# Reading an antibody interface with a SegE-like GIY-YIG protein

The target, a putative endonuclease SegE-like GIY-YIG domain-containing protein from Enterobacterales: MRITKDWEMYNPEQWELTDVDSGNYASFVYIIRFEDGRFYIGMKNVYKRLRDAKKLLSTTQSSDWKKYTGSSTKVNKLIDAGYDYEKSILWCFKTANEAAIVEAALICMFGLLPDNLNKAVMCKARLPLNGAALYGVIQTLIGELQ

The starting antibody Fv: VH: QVQLVQSGAEVKKPGSSVKVSCKASGGTLSHSIVSWVRQAPGQGLEWMGWILQADGRINYAQKFQGRVIITADESSNTAYMELNSLKSEDTAVYYCAKRKNYRDSSSSKSTGNAFEIWGQGTMVTVSS VL: DIVLTQTPLSLPVSLGDQASISCRSSQSLRPILYPSYVHWYLQKPGQSPKLLIYKDSNRFSGVPDRFSGSGSGTDFTLKISRVEAEDLGVYFCSQRDSNPYRTFGAGTKLELK

The site includes an acidic target loop at Glu35 and Asp36, a stretch from Ile79 to Glu86, the N-terminal segment around Lys5, and a hydrophobic patch including Phe39, Phe110 and Leu145. Antibody residues carry the prefix VH or VL and are numbered sequentially along each chain; unprefixed residues are the target's.

All structures and outcomes here are computed, so experiments might show something different. Each mutant is built from and compared with the incumbent, the best design so far.

## VH L52Y

Problem: True or false: VH L52Y changes binding very little.

Solution: False; predicted binding deteriorates. In CDR-H2, both leucine and tyrosine lie against Asp36 and Tyr83. The larger ring finds no new partner and may fit this spot less well.

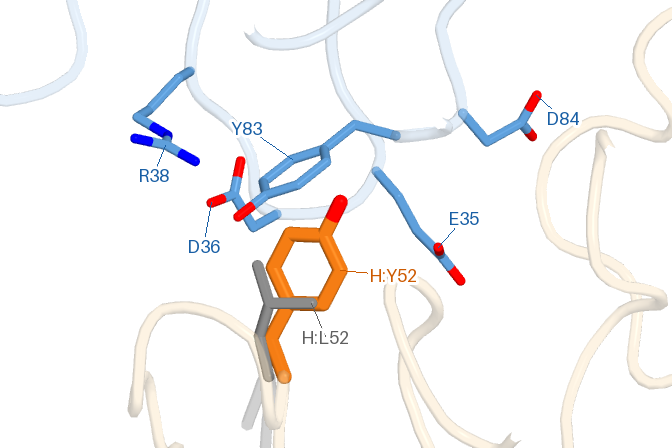
VH L52Y, old side chain gray and new orange, with target Glu35, Asp36, Arg38 and Tyr83 in blue. Each close-up shows one of several predicted models, with close polar atoms joined by dashes; a bond that most other predictions lack is treated as absent in the text.

## VH R99Y and VL K55H

Problem: What is the net effect of combining VH R99Y and VL K55H?

Solution: A large predicted loss in binding. VH Arg99 in CDR-H3 gives up its salt bridge to Asp84, and VL Lys55 in CDR-L2 its bridge to Glu8. Tyrosine keeps only the Glu35 contact, while histidine grazes Glu86. Removing positive charge from this acidic surface is the likely cost, though neither change is isolated.

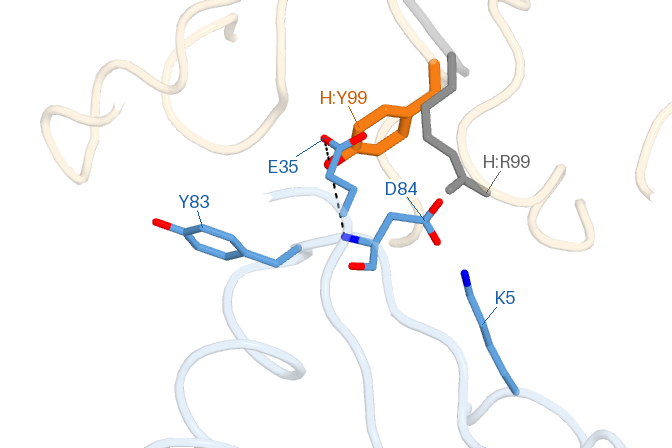
VH R99Y with target Lys5, Glu35, Tyr83 and Asp84.

## VH S32F and VL Y34N

Problem: Do VH S32F and VL Y34N strengthen binding?

Solution: No, predicted binding stays about the same. The CDR-H1 serine only brushes Glu35, the CDR-L1 tyrosine rests on Gly37, and neither replacement holds a steady contact. Both positions appear peripheral.

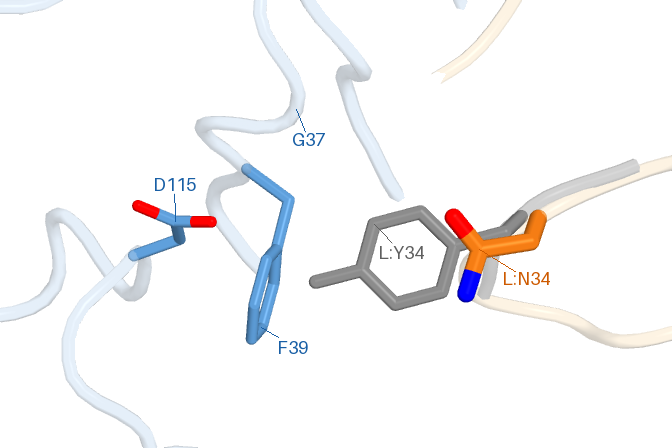
VL Y34N with target Gly37, Phe39 and Asp115.

## VH L52F

Problem: Would the VH L52F mutant lose grip on the target?

Solution: Yes, its grip is predicted to loosen. Phenylalanine meets Asp36 and Tyr83 as leucine does. Since tyrosine also fares worse, aromatic shape or bulk is a likelier cause than the hydroxyl.

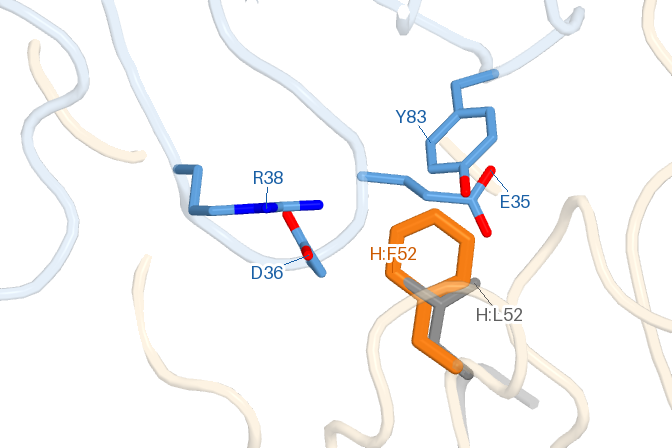
VH L52F with target Glu35, Asp36, Arg38 and Tyr83.

## VL P31G

Problem: What happens to binding with VL P31G?

Solution: It is predicted to go up, and this mutant becomes the incumbent. Both residues merely skim Glu144 and Leu145, but VL Arg30 gains a salt bridge to Glu144 and VL Tyr37 a hydrogen bond to Glu86. Removing proline's backbone constraint may let CDR-L1 settle better.

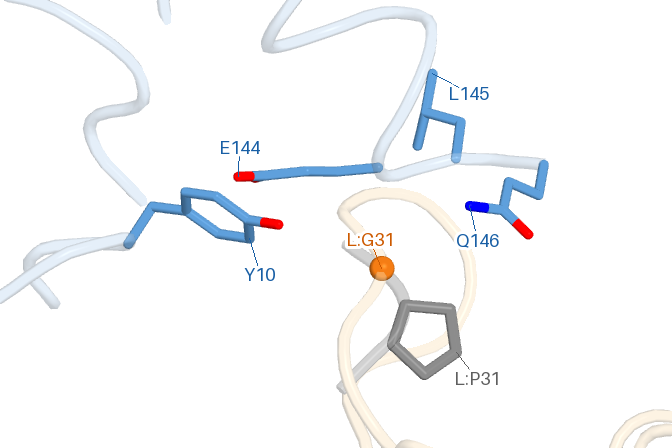
VL P31G with target Tyr10, Glu144, Leu145 and Gln146.

## VH L52F and VL G31Y

Problem: True or false: pairing VH L52F with VL G31Y changes binding very little.

Solution: False; modelled binding deteriorates. Phenylalanine keeps Tyr83 but trades Asp36 for Gly82, and tyrosine loses glycine's faint contacts. The result matches the earlier VH L52F loss, leaving the tyrosine's share unclear.

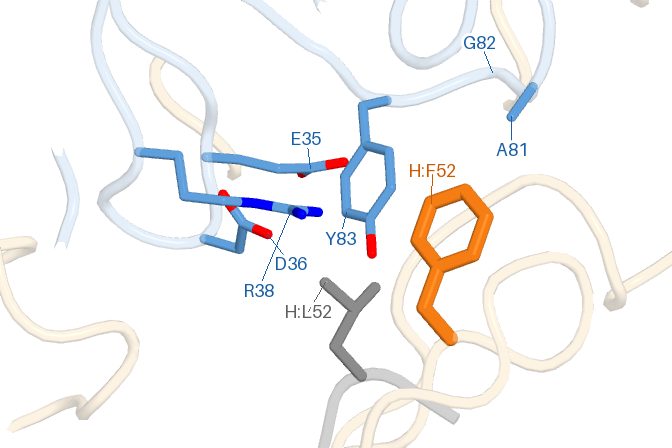
VH L52F with target Asp36, Gly82 and Tyr83.

## VL G31K

Problem: What is the net effect of VL G31K?

Solution: Essentially none is predicted. Lysine leans on Gln146, replacing glycine's glancing contacts with Tyr10, Glu144 and Leu145. This suggests the earlier gain owes more to losing proline than to glycine's small size.

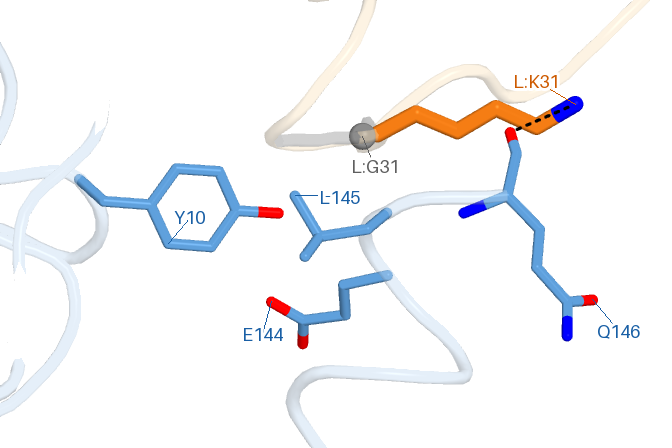
VL G31K with target Tyr10, Glu144, Leu145 and Gln146.

## VH S108T and VL P100Q

Problem: Do VH S108T and VL P100Q strengthen binding?

Solution: Yes, predicted binding strengthens, and both changes carry forward. In CDR-H3, threonine preserves serine's hydrogen bonds to Asp6 and, with an extra methyl group, now touches Lys5. In CDR-L3, glutamine reaches Asp36, where the incumbent's proline has no steady contact. Either change could be responsible.

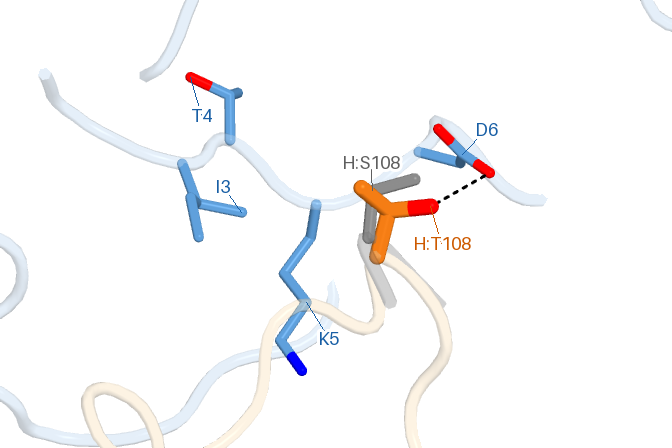
VH S108T with target Ile3, Thr4, Lys5 and Asp6.

## VH R103K and VH S110R

Problem: Would a mutant with VH R103K and VH S110R lose grip?

Solution: Yes, its modelled grip loosens. Within CDR-H3, lysine stays against Gly82 but lacks arginine's hydrogen bond to the Asp80 backbone. VH Arg110 exchanges serine's hydrogen bond to Glu86 for a salt bridge to Asp84, while approaching the positive Lys5. Repulsion and lost bonds may outweigh the new bridge.

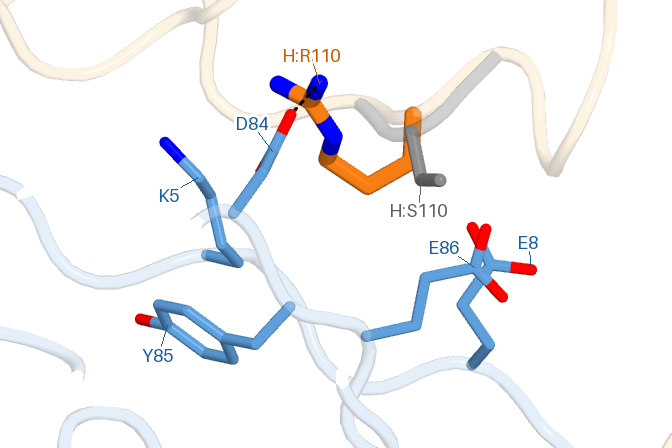
VH S110R with target Lys5, Asp84 and Glu86.

## VH L52F and VH A54G

Problem: What happens to binding with VH L52F and VH A54G?

Solution: It is expected to go down. Phenylalanine retains Asp36 and Tyr83, and glycine, like alanine, hardly reaches Tyr83. Trimming a CDR-H2 neighbor apparently does not rescue the ring.

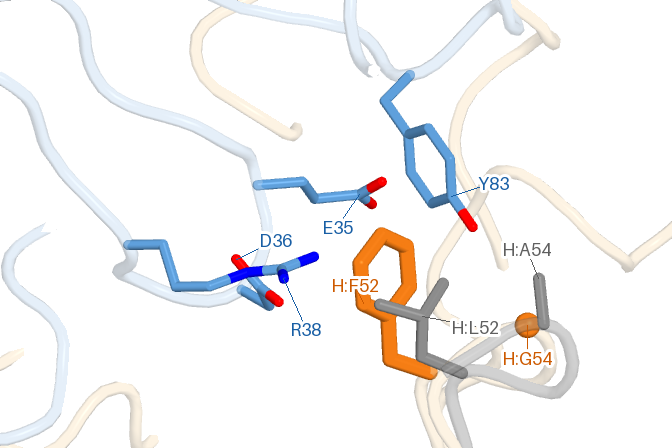
VH L52F and VH A54G with target Asp36, Arg38 and Tyr83.

## VH Y102L and VH N113G

Problem: True or false: VH Y102L with VH N113G changes binding very little.

Solution: True, as computed. Leucine keeps Gly82 and Asp84 but loses tyrosine's contacts with Lys5 and Tyr85 and its hydrogen bond to the Ile3 backbone. Glycine drops asparagine's contact with Glu35. The contacts do not explain why these CDR-H3 losses cost so little.

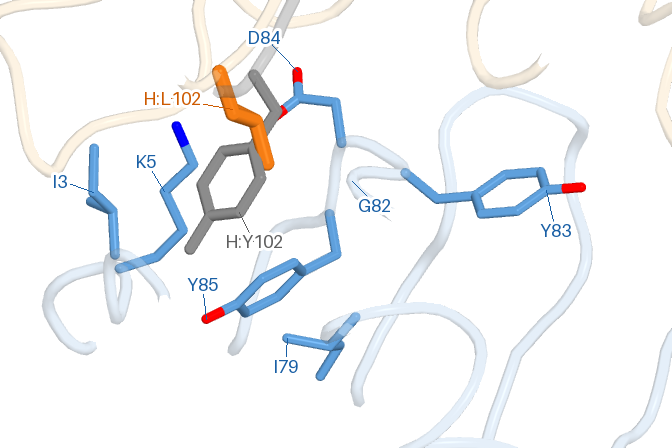
VH Y102L with target Ile3, Lys5, Gly82, Asp84 and Tyr85.

## VH R103M and VH N113F

Problem: What is the net effect of VH R103M with VH N113F?

Solution: A predicted gain in binding, and both changes join the incumbent. Methionine keeps Gly82 but loses the hydrogen bond to Asp80. Where asparagine meets only Glu35, phenylalanine spreads across Phe34, Glu35, Asp84, Tyr85 and Glu86. Nearby, VH Arg99 gains a salt bridge to Glu86, and the VH Thr111 backbone a hydrogen bond to it. Even acidic residues offer carbon surfaces to a ring, which plausibly helps, though this pair cannot assign the credit.

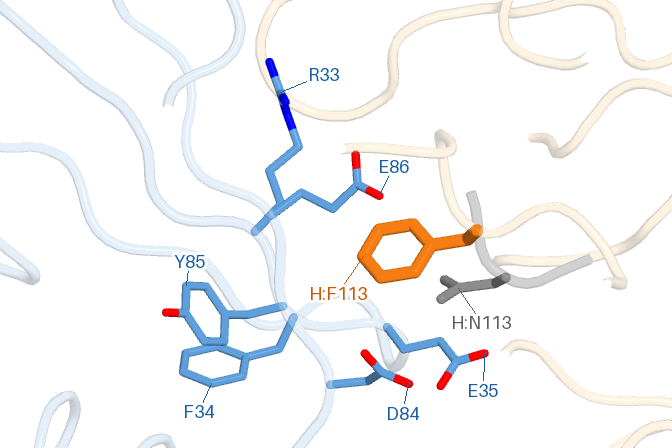
VH N113F with target Phe34, Glu35, Asp84, Tyr85 and Glu86.

## VH H31Y and VH I33L

Problem: Do VH H31Y and VH I33L strengthen binding?

Solution: No, modelled binding stays about the same. In CDR-H1, tyrosine retains Tyr83 but loses histidine's contacts with Ala81 and Gly82. Leucine reproduces isoleucine's packing against Glu35 and Asp36 and its backbone hydrogen bond to Glu35.

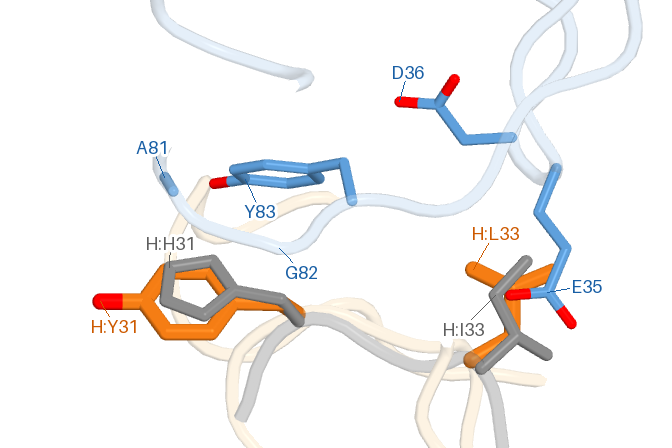
VH H31Y and VH I33L with target Glu35, Asp36, Ala81 and Tyr83.

## VH R99P and VL D97N

Problem: Would a mutant with VH R99P and VL D97N lose grip?

Solution: No, its predicted grip is about unchanged. Proline forfeits arginine's Glu86 salt bridge and only grazes Glu35, but it also removes a positive charge near Lys5, which may compensate. Neither residue at VL 97 in CDR-L3 steadily engages the target.

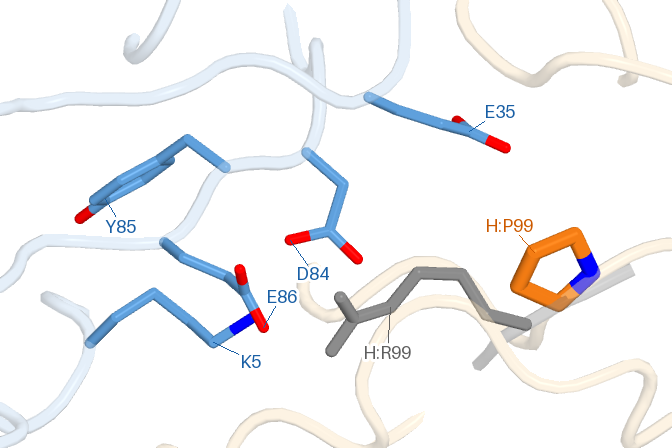
VH R99P with target Lys5, Glu35, Asp84 and Glu86.

## VH F113L

Problem: What happens to binding with VH F113L?

Solution: It is predicted to go down. Leucine keeps only Glu35 from the ring's broad footprint, and the VH Thr111 bond to Glu86 disappears. This single change supports a role for phenylalanine and suggests that hydrophobicity alone is insufficient.

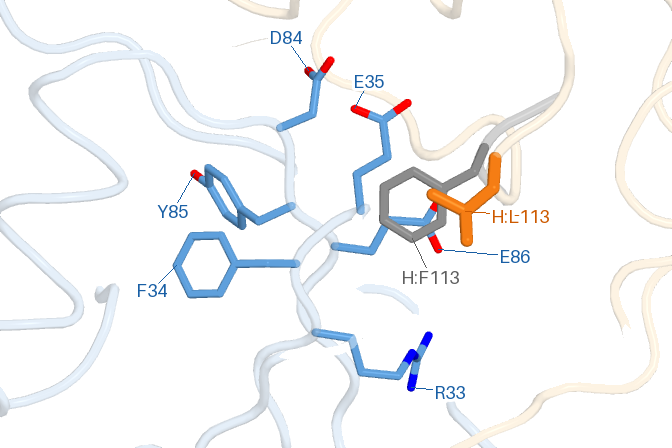
VH F113L with target Phe34, Glu35, Asp84, Tyr85 and Glu86.

## VH I33L and VH M103K

Problem: True or false: VH I33L with VH M103K changes binding very little.

Solution: True, according to the prediction. Leucine again preserves the Glu35 and Asp36 contacts. Lysine keeps Gly82 and adds a hydrogen bond to the Asp80 backbone, perhaps offset by losses such as the bridge from VH Arg99 to Glu86.

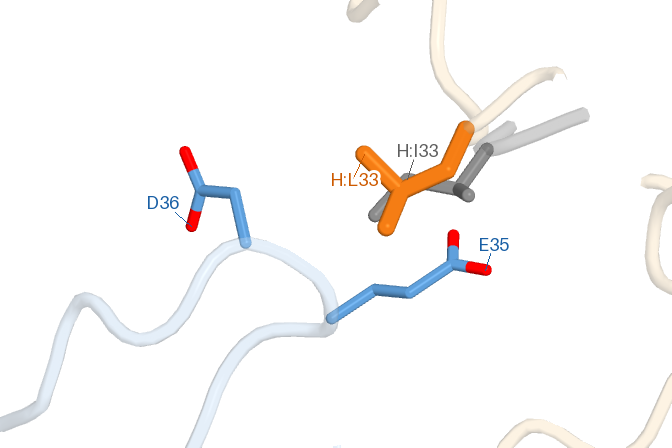
VH I33L with target Glu35 and Asp36.

## VH H31Y

Problem: What is the net effect of VH H31Y alone?

Solution: No appreciable effect is predicted, so the incumbent stays. Both rings cover Ala81, Gly82 and Tyr83. Histidine's hydrogen bond to the Ala81 backbone gives way to a backbone-to-backbone bond with Asp84, apparently an even trade.

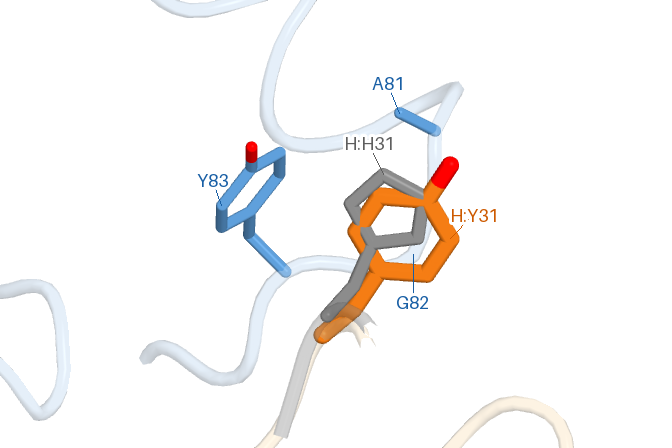
VH H31Y with target Ala81, Gly82 and Tyr83.

## The resulting design

The best design carries VH R103M, VH S108T, VH N113F, VL P31G and VL P100Q, and is predicted to bind far better than the start.

Its sequence: VH: QVQLVQSGAEVKKPGSSVKVSCKASGGTLSHSIVSWVRQAPGQGLEWMGWILQADGRINYAQKFQGRVIITADESSNTAYMELNSLKSEDTAVYYCAKRKNYMDSSSTKSTGFAFEIWGQGTMVTVSS VL: DIVLTQTPLSLPVSLGDQASISCRSSQSLRGILYPSYVHWYLQKPGQSPKLLIYKDSNRFSGVPDRFSGSGSGTDFTLKISRVEAEDLGVYFCSQRDSNQYRTFGAGTKLELK

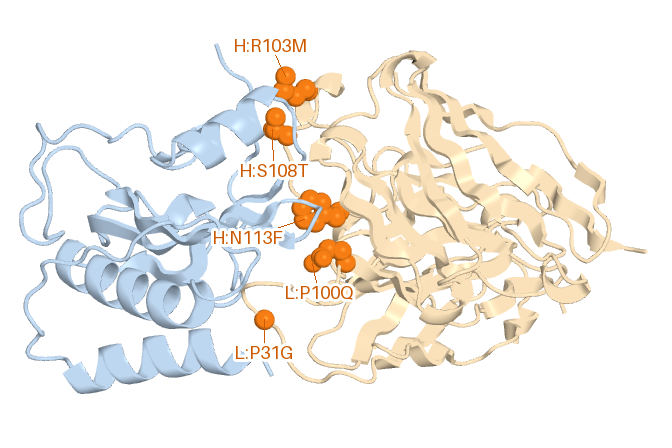
The final complex, target pale blue and binder pale orange, with side chains that differ from the start as orange spheres.

## What this target wants

The predictions favor phenylalanine at VH 113, spanning Phe34, Glu35 and Asp84 to Glu86, and leucine at VH 52, against Asp36 and Tyr83. At VL 31 they prefer glycine or lysine to proline. VH Thr108 and VL Gln100 are favored as a pair, while VH Met103 has no demonstrated benefit of its own.

Unvaried residues also carry the modelled interface. Hydrophobic VL Ile32 and VL Leu33 cover the patch around Phe110, VH Asp55 pairs with Arg38, and VH Arg57 pairs with Asp36 and Asp115. VH 31 accepts histidine or tyrosine, and VH 33 isoleucine or leucine.

The predictions argue against aromatic rings at VH 52, leucine in place of VH Phe113, and removing the charges of VH Arg99 and VL Lys55 together. More tentatively, they favor a small hydrogen-bonding residue at VH 110 over an arginine close to the target's Lys5.